This site on phospholipase A2 from the bumblebee Bombus pensylvanicus poses a mixed chemical problem. A binder has to cover exposed hydrophobic side chains on a helix and at the N-terminus, while satisfying polar groups in the neighboring loops. The structures and binding effects described here are plausible, but all are computed, not measured.

Target: IIYPGTLWCGNGNIANGTNELGLWKETDACCRTHDMCPDIIEAHGSKHGLTNPADYTRLNCECDEEFRHCLHNSGDAVSAAFVGRTYFTILGTQCFRLDYPIVKCKVKSTILRECKEYEFDTNAPQKYQWFDVLSY

Starting nanobody: QVQLVESGGGLVQAGGSLRLSCAASGFTSEPNLMAWFRRAPGKEREFVAYISWDGRLTEYTDSVKGRFTISRDHAKNTVSLQMNSLRPEDTAVYYCAKVGLKGRGLVIYWGQGTRVTVSA

Modelled complex:
């Protein structure tokens, strides 16, 4: 299901008909790029030594962060805010990336409980691990 | 299977009030949200308001801020939209929606809609 006025923001990436793109073009482009993320772990799938316990796909953090920035820079402020707040703030998921091992969460949101800033062990080899997405 | 049923629509004079209700059934995993959208004649559906599953976060489109209030009733498993100070431009079919994550993005389950007509 796609957010009204866009073709790519939702489950599925059907780009049929362009009459819904006019008002929401920039937000839809952000969703299109996000839907084409090349590094994903499907629902209940395993990759990079990680298992995704969710009923939905989780993406490499690069894809989610690019999405977040794309939405913030969108000229379609109303649609971008709805999509961004829904995906990042309200529904909030985890993403994965290769980084130094997490030692602890240094800064945590009191309301949403996502970790805003991590402490890393830069003396250990990097590994894939889960990270909270930042609120929008 | 998620099912959403709206009620409470009708004809009301400008300045009046109306309360829409949405009964949800079926299982959905957390996190999710409930929302109201509307579609005016000849236009696309537009966002009106949402409330998070735990009730802590709400947002409204600018044109309804201060006039509409979204709320939930734990005992009845319902989400409501109290619409005050109604204007003719609020005339639309109002849709309840439940939004969650599936695949790489959002999934939206829609109700059938309830008609609201605001006469001058």
């Amino acid at each position: 299901i796609i957010y009204p006025g866009t073709l790519w923001c939702g489950n599925g990436n059907i780009a049929n008909g362009t009459n819904e793109l006019g008002l929401w073009k920039e937000t839809d482009a952000c969703c299109r790029t996000h839907d084409m993320c090349p590094d994903i772990i499907e629902a209940h799938g395993s990759k990079h030594g990680l298992t995704n316990p969710a009923d939905y796909t989780r993406l490499n953090c690069e894809c989610d962060e690019e999405f977040r920035h794309c939405l913030h820079n969108s000229g379609d402020a109303v649609s971008a805010a709805f999509v961004g707040r829904t995906y990042f703030t309200i529904l909030g998921t985890q993403c994965f990336r290769l980084d130094y091992p997490i030692v602890k969460c240094k800064v945590k949101s009191t309301i949403l409980r996502e970790c805003k800033e991590y402490e890393f062990d830069t003396n250990a080899p990097q590994k894939y691990q889960w990270f909270d997405v930042l609120s929008y | 299977q998620v099912q959403l049923v709206e009620s409470g629509g009708g004809l009301v004079q400008a300045g009046g009030s109306l309360r829409l209700s949405c009964a949800a059934s079926g299982f959905t995993s957390e996190p999710n949200l409930m929302a109201w959208f509307r579609r005016a004649p000849g236009k696309e559906r537009e966002f009106v308001a949402y409330i998070s599953w735990d009730g802590r976060l709400t947002e409204y489109t600018d044109s309804v801020k201060g006039r509409f209030t979204i709320s939930r009733d734990h005992a009845k498993n319902t989400v409501s939209l109290q619409m005050n100070s109604l204007r003719p431009e609020d005339t639309a079919v109002y849709y309840c929606a439940k939004v969650g994550l599936k695949g790489r993005g959002l999934v939206i389950y829609w109700g059938q809609g309830t008609r609201v007509t605001v006469s001058a």

Numbering is sequential along each chain and follows no antibody scheme.

## Trial 1: positions 32, 100 and 103

The nanobody gets tryptophan in place of both Asn32 and Gly100, and threonine in place of Gly103. Asn32 grazes target Ile90 and Leu91, Gly100 grazes Leu91, and Gly103 makes a backbone hydrogen bond with target Thr57.

Predicted binding is weaker than for the starting design. Thr103 keeps that bond and Trp32 meets the helix, but Trp100 finds no lasting partner and the nanobody shifts, perhaps to accommodate the added bulk.

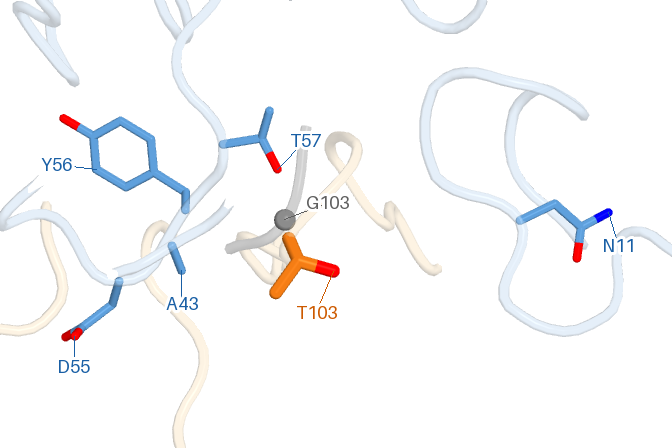
Threonine in place of Gly103 near target Tyr56 and Thr57, with the old residue gray, the new one orange and the target blue. Dashes in these pictures mark polar contacts in a single prediction; some don't hold up in repeat predictions, and the text doesn't count them.

## Trial 2: positions 31, 56 and 108

Next come lysine in place of Pro31, valine in place of Arg56 and phenylalanine in place of Ile108. On the target, Pro31 rests against Leu91, Arg56 skims Ile111 and Ile108 contacts Ile1.

This combination outperforms the start in silico and becomes the best design so far. Lys31 retains the Leu91 contact, Val56 has no steady partner, and Phe108 spans target Ile1, Ile2, Tyr3 and Phe82. The ring's broader hydrophobic coverage is a plausible reason, though its effect is not isolated.

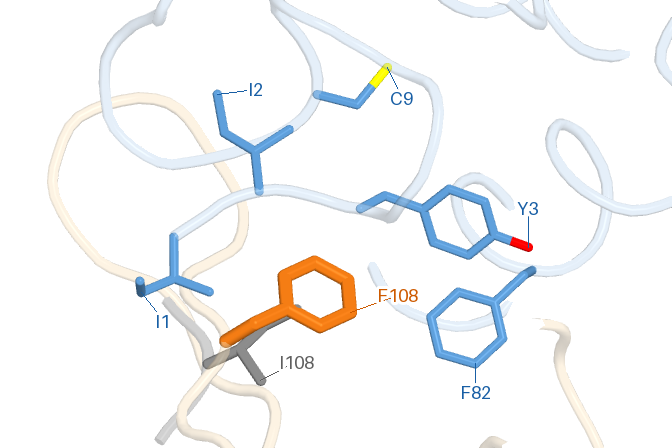
Phenylalanine in place of Ile108, with target Ile1, Ile2, Tyr3 and Phe82.

## Trial 3: positions 32, 102 and 106

This trial puts valine in place of Asn32, glutamine in place of Lys102 and tryptophan in place of Leu106. Asn32 grazes target Leu91 and Lys102 contacts target Asn11. Leu106 bonds backbone to backbone with Asn11 and nestles against target Val83, Thr86 and Tyr87.

The modelled interaction gets much weaker. Trp106 reaches target Cys9, Gly10 and Phe67, but CDR2 loses contacts with target Ile90. The large indole may tilt the nanobody away from that end of the helix.

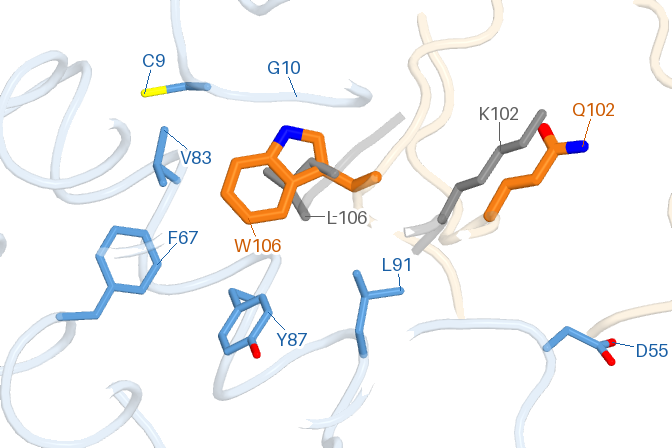
Tryptophan in place of Leu106 and glutamine in place of Lys102, with target Cys9, Asp55, Phe67 and Tyr87.

## Trial 4: positions 32 and 33

CDR1 takes tyrosine in place of Asn32, which skims target Leu91, and glutamine in place of Leu33, which lies against target Thr86.

The pair is predicted to diminish binding sharply. Gln33 hydrogen-bonds to Thr86, yet binder Phe37 loses target Phe82, and binder Tyr50 and Ser52 lose target Ile90. A polar amide may be a poor fit for this largely hydrophobic face.

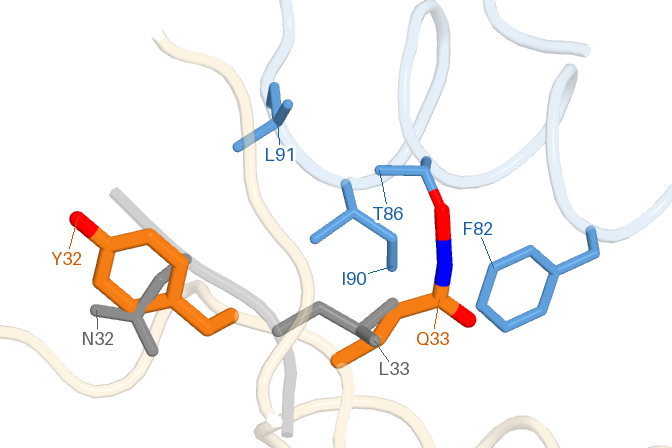
Glutamine in place of Leu33 and tyrosine in place of Asn32, beside target Thr86, Ile90 and Leu91.

## Trial 5: positions 104 and 108

The substitutions are tryptophan in place of Arg104 and tyrosine in place of Phe108. Arg104 hydrogen-bonds to the backbone of target Asp35 and Cys37 and touches Ile40 and Thr57. Phe108 covers the target's N-terminus and Phe82.

By the model, this variant is less likely to bind than the best design so far. Trp104 keeps the Ile40 and Thr57 contacts without arginine's hydrogen bonds, and Tyr108 loses target Ile1. Either loss could matter.

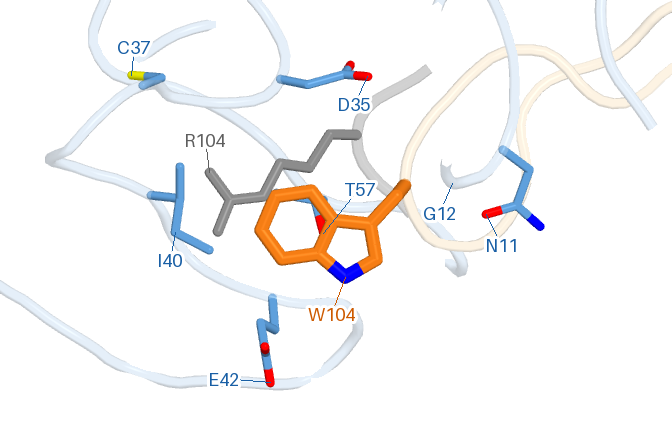
Tryptophan in place of Arg104, with target Asp35, Cys37, Ile40 and Thr57.

## Trial 6: positions 100, 101 and 104

CDR3 receives tryptophan in place of Gly100, and isoleucine in place of both Leu101 and Arg104. Gly100 grazes target Leu91, Leu101 sits among target Tyr56, Tyr87 and Leu91, and Arg104 reaches target Asp35 and Cys37.

Predicted binding is far weaker. Ile101 loses Tyr87, the nanobody moves, and framework contacts with target Tyr3 and Pro4 are lost. Both Trp100 variants shift, suggesting that this loop needs glycine's small size or flexibility.

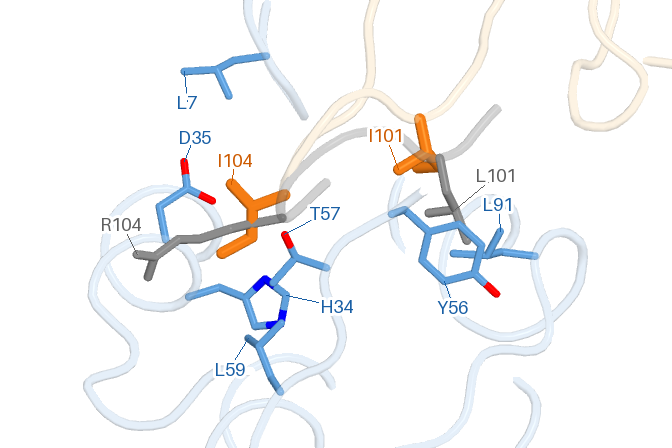
Isoleucine in place of both Arg104 and Leu101, near target Asp35, Tyr56, Leu59 and Leu91.

## Trial 7: positions 35 and 104

Here the binder has phenylalanine in place of Ala35, which only brushes target Phe82, and leucine in place of Arg104, which bonds to target Asp35 and Cys37.

The design underperforms badly in silico. No reliable bound arrangement emerges, so contacts cannot explain the result. Crowding by the ring at position 35 is one possibility.

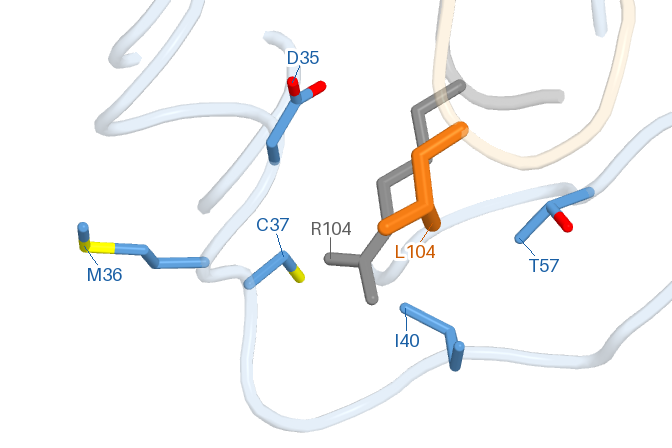
Leucine in place of Arg104, with target Asp35, Cys37 and Ile40.

## Trial 8: positions 101 and 102

This variant carries tyrosine in place of Leu101 and tryptophan in place of Lys102. The leucine contacts target Tyr56, Tyr87 and Leu91, and the lysine contacts target Asn11.

The modelled interaction gets weaker. Tyr101 gains hydrogen bonds to the backbone of target Thr86 and Leu91 but loses Tyr87, while Trp102 stays on Asn11. CDR2 again gives up contacts with target Ile90, so the local gains may cost fit elsewhere.

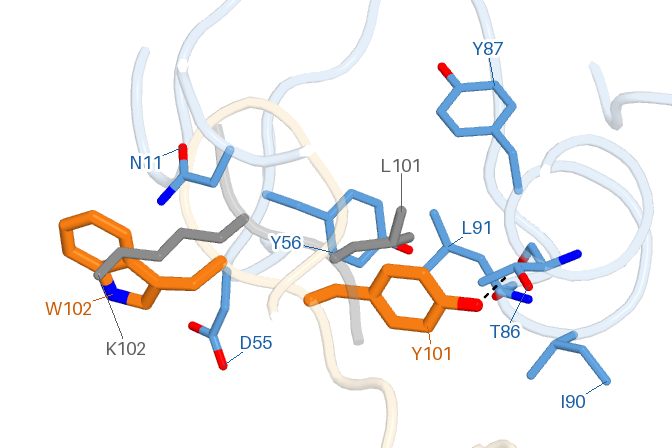
Tyrosine in place of Leu101 and tryptophan in place of Lys102, with target Asn11, Tyr56, Thr86 and Leu91.

## Trial 9: positions 33 and 106

Two side chains shrink, with valine in place of Leu33 and serine in place of Leu106. Both leucines touch target Thr86, and Leu106 also meets Val83 and Tyr87.

The model rates this design much less likely to bind and cannot place it with confidence. Lost hydrophobic packing against the helix is a reasonable guess, but there are no contacts to check.

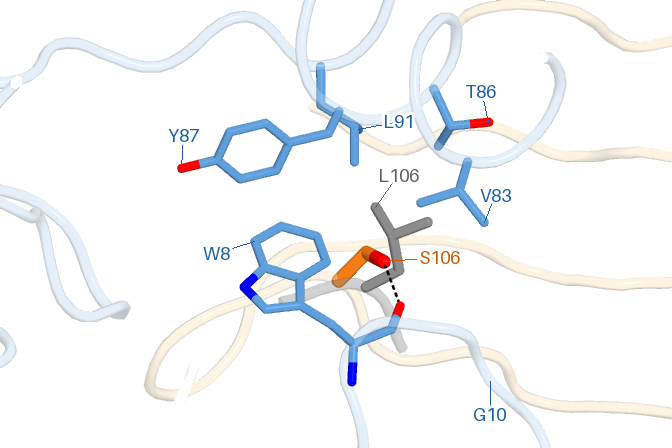
Serine in place of Leu106, with target Val83, Thr86 and Tyr87.

## Trial 10: positions 57 and 104

The binder gets phenylalanine in place of Leu57, which rests on target Ile90, and serine in place of Arg104, which bonds to target Asp35 and Cys37.

Together they are predicted to boost binding slightly, and both are carried forward. Phe57 covers target Thr89, Ile90 and Leu112. Ser104 bonds through its backbone to target His34 and touches Thr57 and Leu59, while binder Val107 picks up target Asn11. Arginine is therefore dispensable in this setting, though the new ring may be compensating for its loss.

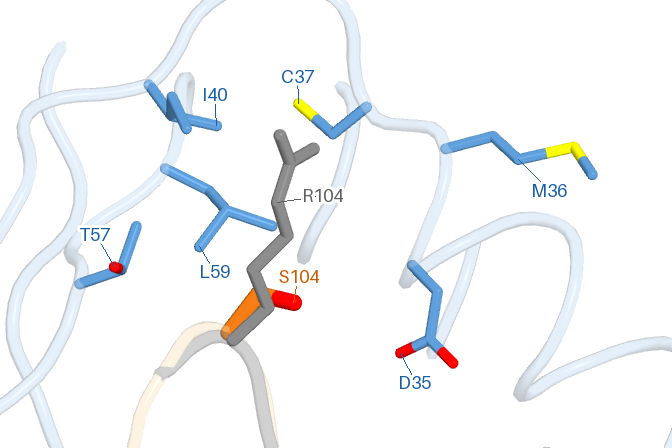
Serine in place of Arg104, near target Asp35, Thr57 and Leu59.

## Trial 11: positions 30 and 100

This trial uses lysine in place of Glu30, which has no lasting target contact, and threonine in place of Gly100, which skims target Leu91.

It underperforms the best design so far in silico. Neither new side chain adds a contact, and binder Ser104 loses target Thr57. The result fits a preference for glycine at 100, although the charge reversal could contribute.

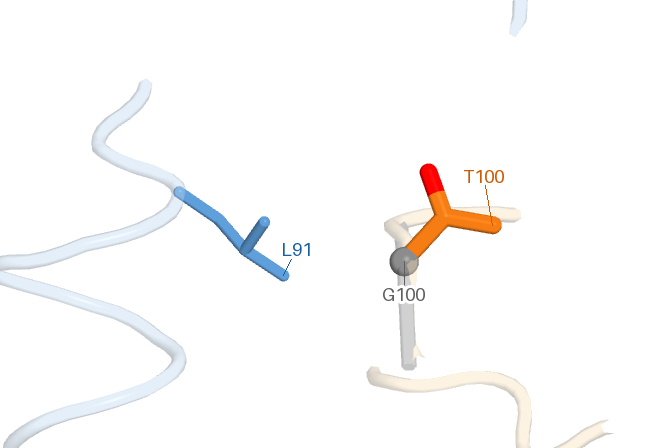
Threonine in place of Gly100, beside target Leu91.

## Trial 12: positions 32 and 55

Now there is tyrosine in place of Asn32, which grazes target Leu91, and glutamate in place of Gly55, which has no steady target partner.

Predicted binding is slightly stronger, making this the best design so far. Neither residue gains a contact, so the interface offers no clear explanation. Tolerance of Tyr32 here points toward Gln33 as the problem in trial 4, though the backgrounds differ.

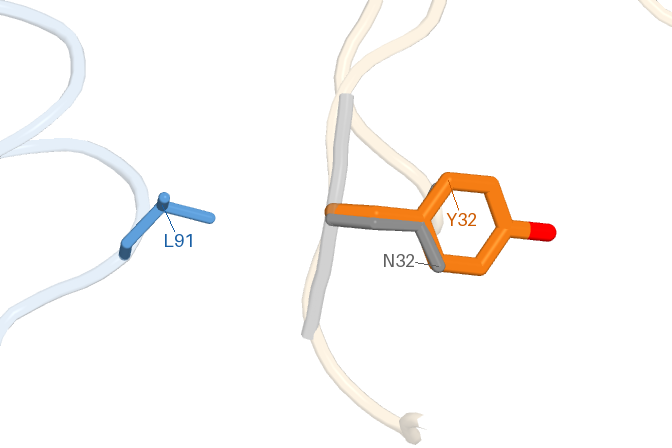
Tyrosine in place of Asn32, beside target Leu91.

## Trial 13: positions 53 and 107

The substitutions are arginine in place of Trp53, which leans on target Ile90, and alanine in place of Val107, which touches target Asn11.

The modelled interaction gets slightly weaker. Ala107 still reaches Asn11, but Arg53 has no steady contact. New hydrogen bonds from binder Lys31 to the backbone of target Leu91 and Gly92 may partly offset the lost packing.

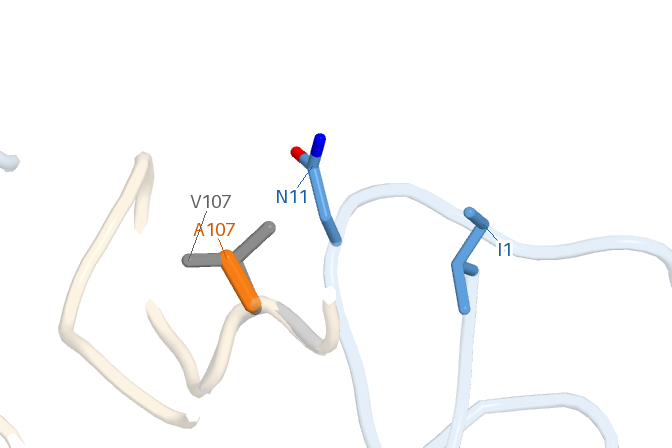
Alanine in place of Val107, with target Ile1 and Asn11.

## Trial 14: positions 53 and 104

Arginine in place of Trp53 returns, paired with alanine in place of Ser104. Trp53 contacts target Ile90, while Ser104 now hydrogen-bonds to target Asp35 as well as His34.

Predicted binding is essentially unchanged, and neither substitution is kept. Ala104 preserves the backbone bond to His34, Arg53 loses Ile90, and binder Lys31 again gains its two bonds. Unless opposing effects cancel, neither the serine hydroxyl nor Trp53 seems essential.

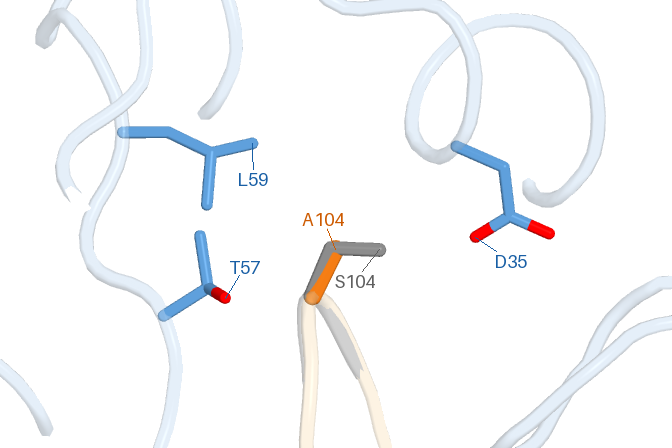
Alanine in place of Ser104, with target Asp35, Thr57 and Leu59.

## What the predictions favor

The best design overall comes from trial 12 and carries Lys31, Tyr32, Glu55, Val56, Phe57, Ser104 and Phe108. Its predicted binding is far stronger than the starting design's, with moderate confidence in the modelled interface.

Final nanobody: QVQLVESGGGLVQAGGSLRLSCAASGFTSEKYLMAWFRRAPGKEREFVAYISWDEVFTEYTDSVKGRFTISRDHAKNTVSLQMNSLRPEDTAVYYCAKVGLKGSGLVFYWGQGTRVTVSA

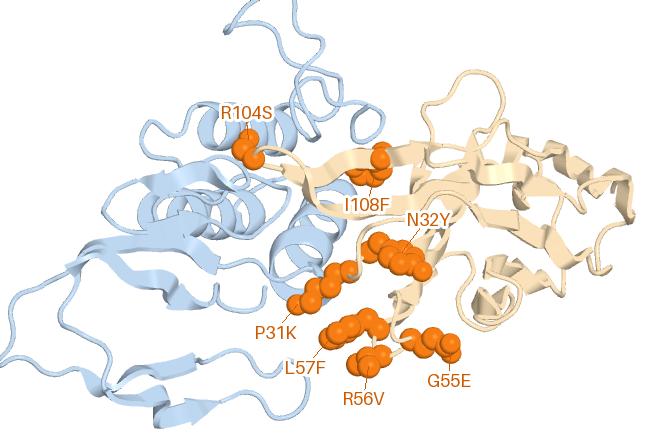
The final complex, with the target pale blue, the binder pale orange and side chains that differ from the start as orange spheres.

The predictions favor hydrophobic side chains of fitting size along the target helix from Phe82 to Leu91. On the binder, that means leucines at 33, 101 and 106, flanked by Phe37, Phe47, Tyr50 and Phe57, with Phe108 and Trp110 covering the target's N-terminus. Binder Glu59 adds a salt bridge to target Arg85.

Much of the polar recognition uses the backbone, with binder positions 103, 104 and 106 bonding to target Thr57, His34 and Asn11, respectively. Serine or alanine appears sufficient at 104.

Since substitutions always come in groups here, the warnings are inferences. The predictions disfavor replacing binder Gly100, putting large hydrophobic residues at 104, or trading the three leucines for polar or differently shaped side chains. Be wary of extra local contacts that come at the expense of CDR2's broader hold on target Ile90.